Client: The target is a signal peptide protein from Endozoicomonas: MLRKVLLTASILIMPAISFANGYVGQWHTVNEDTKKAESLVTIWEEGDELKGKIERILDPEARDMVCEKCEGDKKNKKLEGLTFIWGMEKEGSQYDDGKILDPTSGKIYSASMKLIEKGEKLEVRGYLGFAMLGRTQVWVKAE

The starting nanobody, numbered sequentially, is: DVQLQASGGGSVQAGGSLRLSCVASQNGVKMNTVGWYRQVPGSQRERVALIYNGVPQYAGSVEGRFTISRDNAKNSIYLQMNNLKPEDSAVYYCRAFIDKEYWGQGTQVTVSS

Consultant: All structures and outcomes here are computed predictions, not measurements.

Client: What does Phe97Tyr in the binder's CDR3 do?

Consultant: It is predicted to be helpful. Phe97 rests against target Leu58 and Asp59, and tyrosine keeps the Asp59 contact, while binder Asp99 now reaches target Lys36. The added hydroxyl may suit these polar surroundings, though the contacts give no clear cause. This mutant becomes the best design so far.

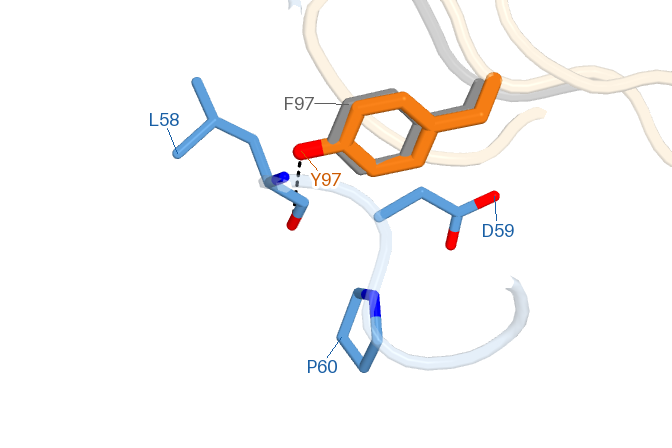
Phe97Tyr beside target Leu58, Asp59 and Pro60, with the old side chain gray, the new one orange and target residues blue. Each close-up shows one of several predicted models, with close polar atoms joined by dashes; the description keeps to bonds found in a majority of the models.

Client: What about adding Thr33Asn in CDR1, with Leu50Tyr and Tyr52His in CDR2?

Consultant: That mutant is predicted to bind far more weakly. Binder position 33 loses its hydrogen bond to target Asp59, although Tyr50 supplies another. Binder Tyr52 lies on a hydrophobic patch of target Ile57, Ala62, Met65 and Leu79, and the smaller histidine no longer reaches Leu79. Either loss could contribute.

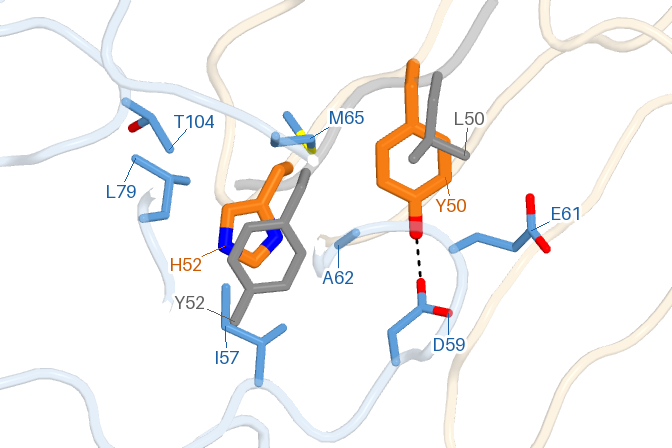
Tyr52His and Leu50Tyr near target Ile57, Asp59, Met65 and Leu79.

Client: And Lys30Ser, Leu50Ala and Arg95Pro?

Consultant: Together they are predicted to be very harmful, and no reliable binding arrangement emerges. Proline cannot reproduce Arg95's salt bridge to target Asp59, and alanine offers less than Leu50 to cover target Ala62 and Met65. Both explanations are inferences from the old contacts.

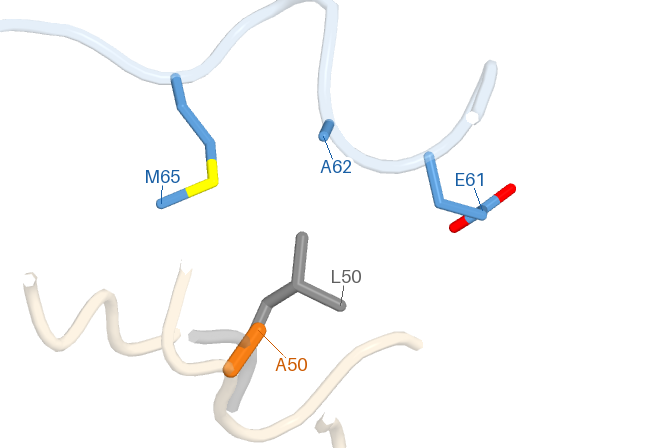
Leu50Ala, laid onto the earlier design's pose, beside target Glu61, Ala62 and Met65.

Client: How do Lys30Met, Tyr52Phe and Asn53Asp fare?

Consultant: Weaker binding is predicted. Binder position 30 loses its backbone hydrogen bonds to target Asn31 and Asp33, and Phe52 misses target Leu79. Binder position 53 gives up a backbone hydrogen bond to target Thr104 and brings a negative charge near target Glu38, which probably repels it.

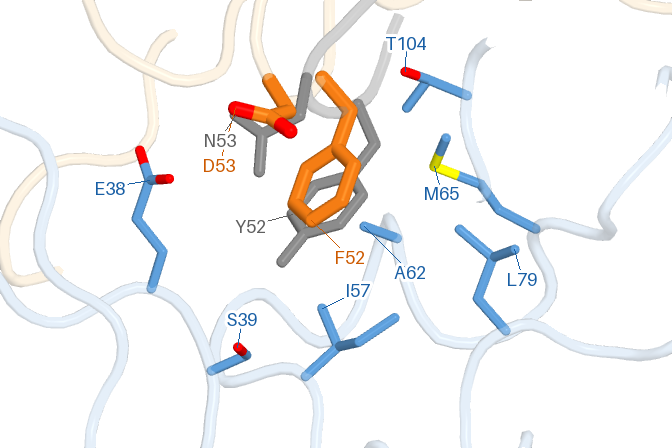
Tyr52Phe and Asn53Asp near target Glu38, Leu79 and Thr104.

Client: What happens with Val29Thr, Gly54Arg and Tyr97Arg?

Consultant: This mutant is predicted to bind more weakly. Gly54 only grazes target Thr104, whereas arginine there approaches target Arg135, a likely source of repulsion. Binder Arg97 still touches target Asp59 but forms no salt bridge, and position 29 makes little contact either way.

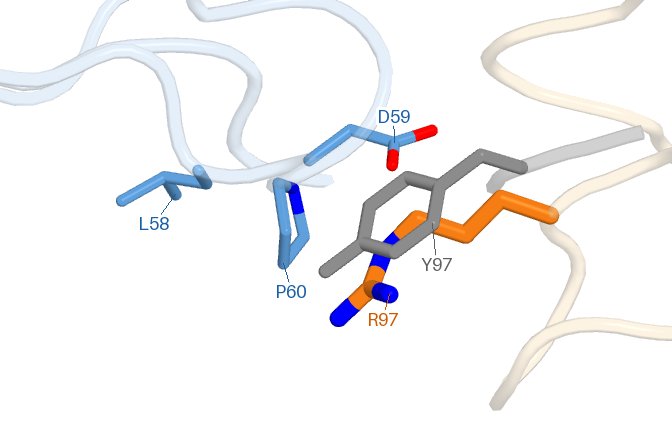
Tyr97Arg beside target Leu58, Asp59 and Pro60.

Client: What about Tyr52Trp alone?

Consultant: It is predicted to be harmless, with no clear gain. Tryptophan covers the same hydrophobic patch and extends to target Ser39. Binder Asn32 gains hydrogen bonds while binder Lys30 loses its own, so the changes may cancel. The best design so far keeps Tyr52.

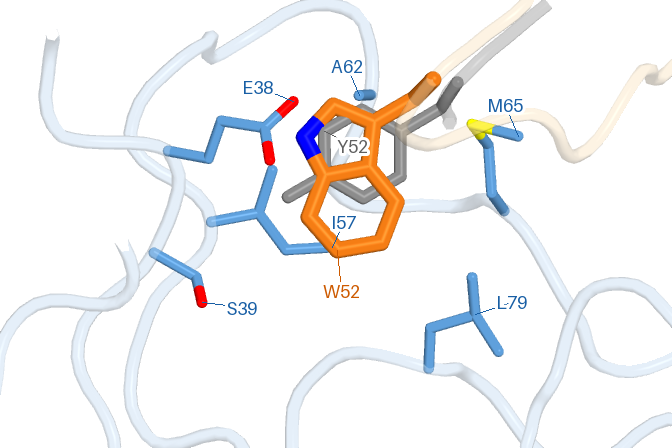
Tyr52Trp among target Ser39, Ile57, Ala62, Met65 and Leu79.

Client: And Asp99Arg in CDR3?

Consultant: The replacement is predicted to be harmful. Asp99 forms a salt bridge with target Lys36, which arginine hardly touches. Turning an attractive pair into two positive charges is the likely cost.

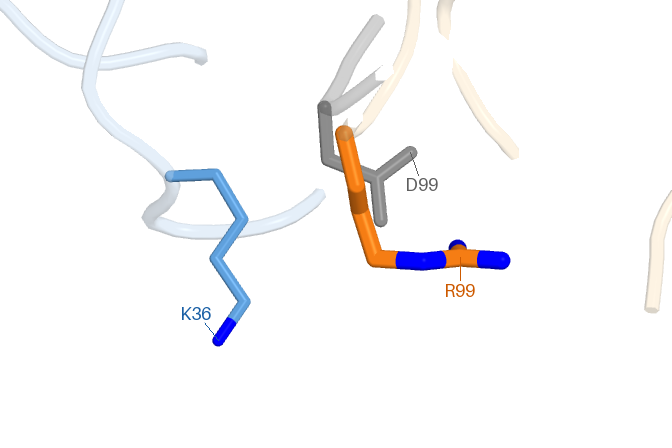
Asp99Arg beside target Lys36.

Client: What does Tyr52Gln do?

Consultant: Much weaker binding is predicted, with no dependable placement on the target. A flexible, polar amide presumably cannot stand in for a broad ring against the hydrophobic patch.

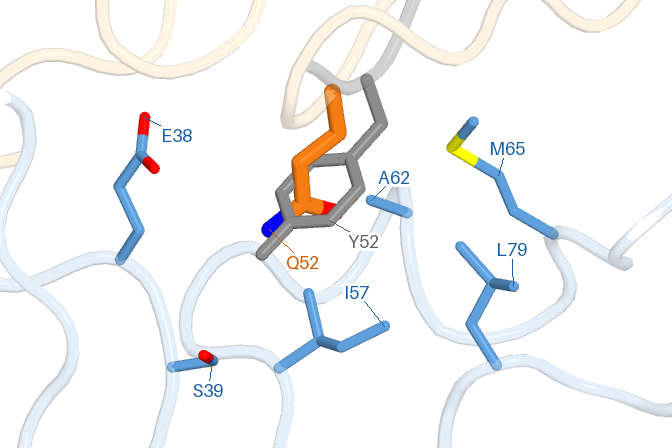
Tyr52Gln near target Ile57, Ala62, Met65 and Leu79.

Client: How about Thr33Leu, Asn53Lys and Pro56Ala?

Consultant: The combination is predicted to be very harmful, and the modelled complex is too uncertain to show new contacts. Leucine is bulkier than Thr33 and lacks a hydroxyl to bond with target Asp59. That is a plausible cause, but the other replacements may share the blame.

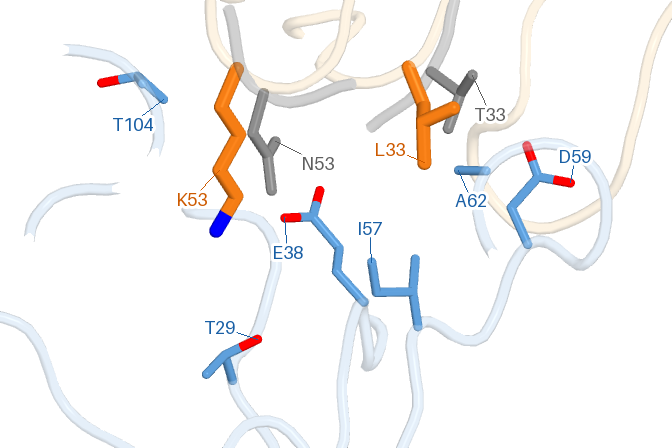
Thr33Leu and Asn53Lys near target Glu38, Asp59 and Thr104.

Client: And Lys30Ile, Asn32Asp and Asp99Glu?

Consultant: This mutant is predicted to bind more weakly. Binder Glu99 preserves the salt bridge to target Lys36, and Ile30 trades backbone hydrogen bonds for packing against target Asp33 and Thr34. Binder Asp32 gains a hydrogen bond to target Asn31 but sets an acid against target Glu38, where asparagine is neutral. Repulsion there may outweigh the gain.

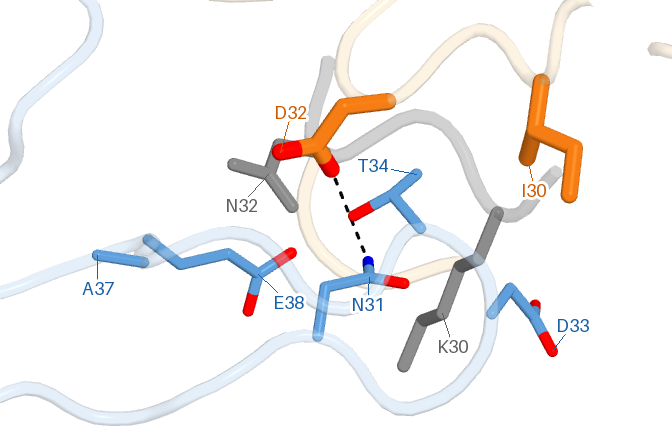
Asn32Asp and Lys30Ile near target Asn31, Asp33, Thr34 and Glu38.

Client: What comes of Lys30Gln, Asn32Tyr and Asp99Tyr?

Consultant: They are predicted to weaken binding greatly. The new side chains touch target Asp33, Glu38 and Lys36, respectively, but the backbone hydrogen bonds at binder position 30 and the salt bridge at 99 disappear. Packing alone seems a poor substitute here.

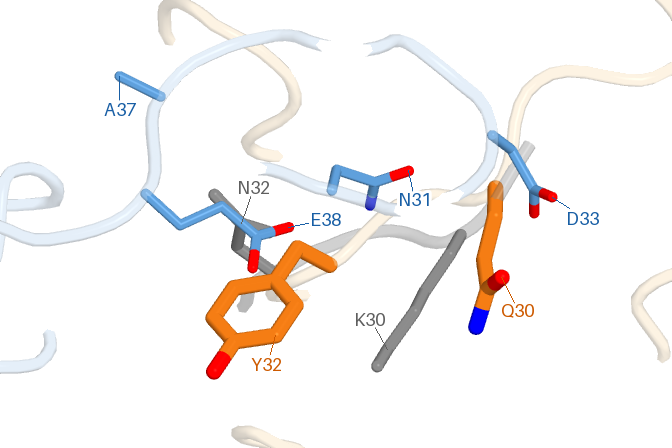
Lys30Gln and Asn32Tyr near target Asn31, Asp33 and Glu38.

Client: What about Tyr52Asp?

Consultant: It is predicted to be very harmful, leaving no trustworthy model of the complex. Aspartate removes the ring and would put a charge against the hydrophobic patch, where shedding its surrounding water is probably costly.

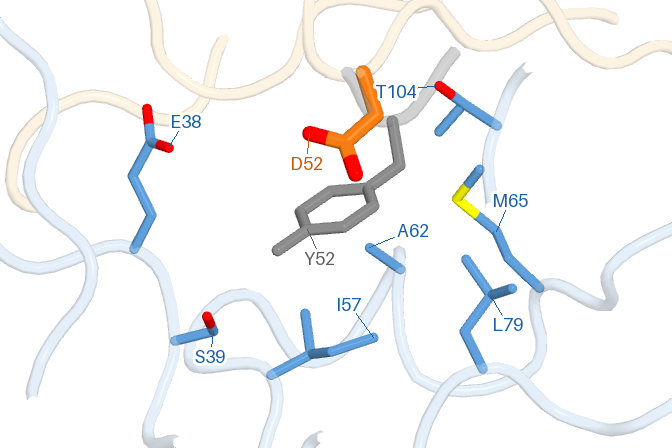
Tyr52Asp near target Glu38, Ile57, Met65 and Leu79.

Client: And Tyr52Asp together with Leu50Phe and Tyr97Lys?

Consultant: Far weaker binding is predicted, again without a convincing bound position. Since Tyr52Asp does this alone, the mutant says little about the other two replacements, except that they do not rescue it.

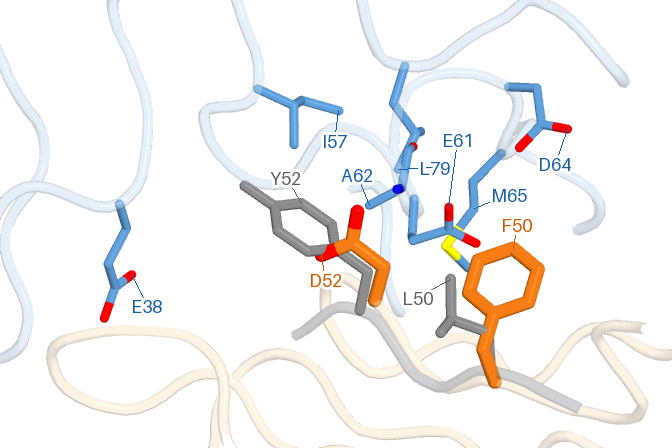
Tyr52Asp and Leu50Phe, laid onto the earlier design's pose, near target Ile57, Ala62, Met65 and Leu79.

Client: How does Asp99Trp fare?

Consultant: It is predicted to be harmful. Tryptophan lies against target Thr34 as well as Lys36, but cannot form aspartate's salt bridge. The added surface apparently does not repay the lost charge pairing.

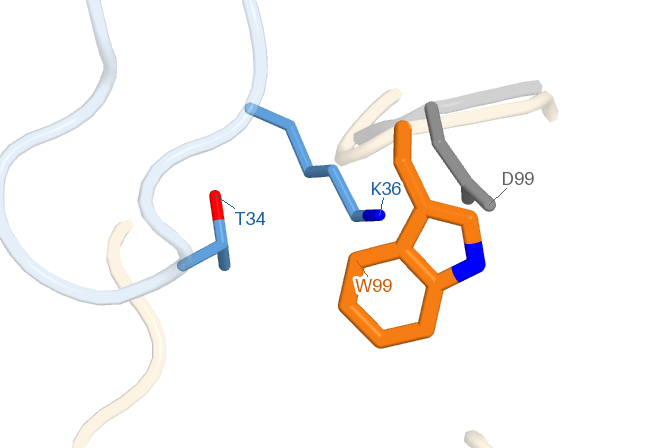
Asp99Trp beside target Thr34 and Lys36.

Client: What about Tyr52Trp, Asn53Ser and Asp99Glu?

Consultant: This mutant is predicted to bind far more tightly and becomes the best design so far. Binder Trp52 spans the hydrophobic patch plus target Glu38 and Ser39. Position 53 exchanges its backbone hydrogen bond to target Thr104 for a hydrogen bond from serine to target Glu38. Binder Glu99 still touches target Lys36, though without the salt bridge.

Tyr52Trp alone changes little, so serine, or its pairing with the larger ring, is an appealing explanation. No mutant isolates it, however, and the credit belongs to the combination.

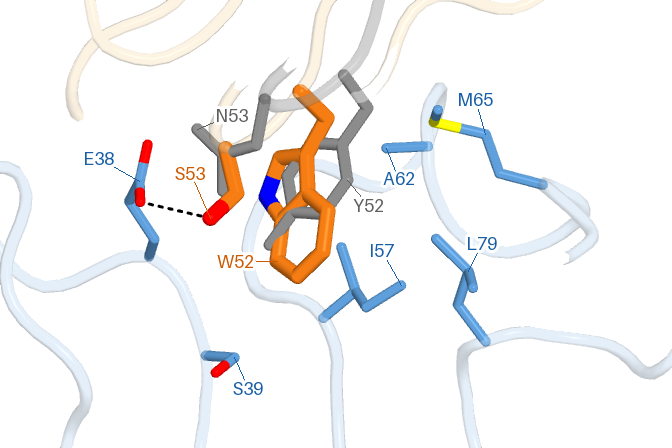
Tyr52Trp and Asn53Ser among target Glu38, Ser39, Ile57, Met65 and Leu79.

Client: And adding Lys30Ile, Pro56Ile and Ile98Leu to that?

Consultant: They are predicted to be helpful, and all are kept. Binder position 30 shifts its contact from target Asp33 to Thr34. Position 56 has no stable contact before or after, and Leu98 touches target Thr34 and Lys36 just as isoleucine does. These small differences do not explain the gain.

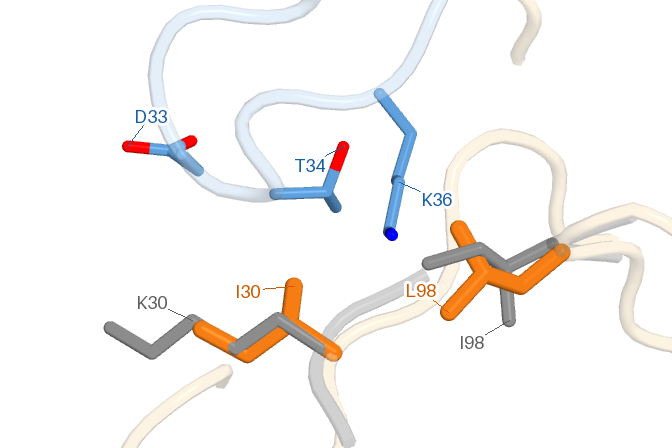
Ile98Leu and Lys30Ile beside target Asp33, Thr34 and Lys36.

Client: Which design is best overall?

Consultant: That last mutant, which is predicted to bind far more tightly than the starting nanobody, with a confidently modelled interface. It carries Lys30Ile, Tyr52Trp, Asn53Ser, Pro56Ile, Phe97Tyr, Ile98Leu and Asp99Glu.

Its sequence is: DVQLQASGGGSVQAGGSLRLSCVASQNGVIMNTVGWYRQVPGSQRERVALIWSGVIQYAGSVEGRFTISRDNAKNSIYLQMNNLKPEDSAVYYCRAYLEKEYWGQGTQVTVSS

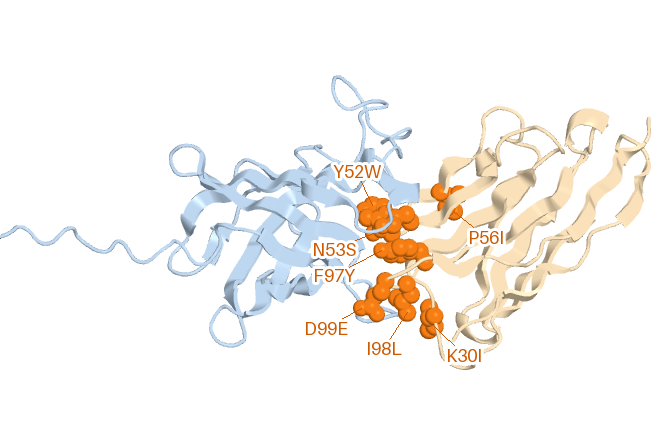
The whole final complex, with the target pale blue, the binder pale orange and side chains that differ from the start as orange spheres.

Client: So what does this target want from a binder?

Consultant: The predictions favor a large aromatic residue at binder position 52, tyrosine or tryptophan, over target Ile57, Ala62, Met65 and Leu79, with binder Leu50 alongside.

Around that patch, they favor polar partners for the target's acids. Binder Thr33, Arg95 and Tyr97 meet target Asp59, while the binder's neutral Asn32 and Ser53 meet target Glu38. Binder framework residues Tyr37 and Arg47 engage target Glu61 and Asp64, though no mutant tests them. An acidic residue at binder position 99 is preferred opposite target Lys36.

The clearest things to avoid are glutamine or aspartate at binder position 52 and arginine or tryptophan at 99. Less certainly, because these replacements come in groups, the predictions also disfavor acids at 32 or 53, arginine at 54, and giving up Thr33 or Arg95.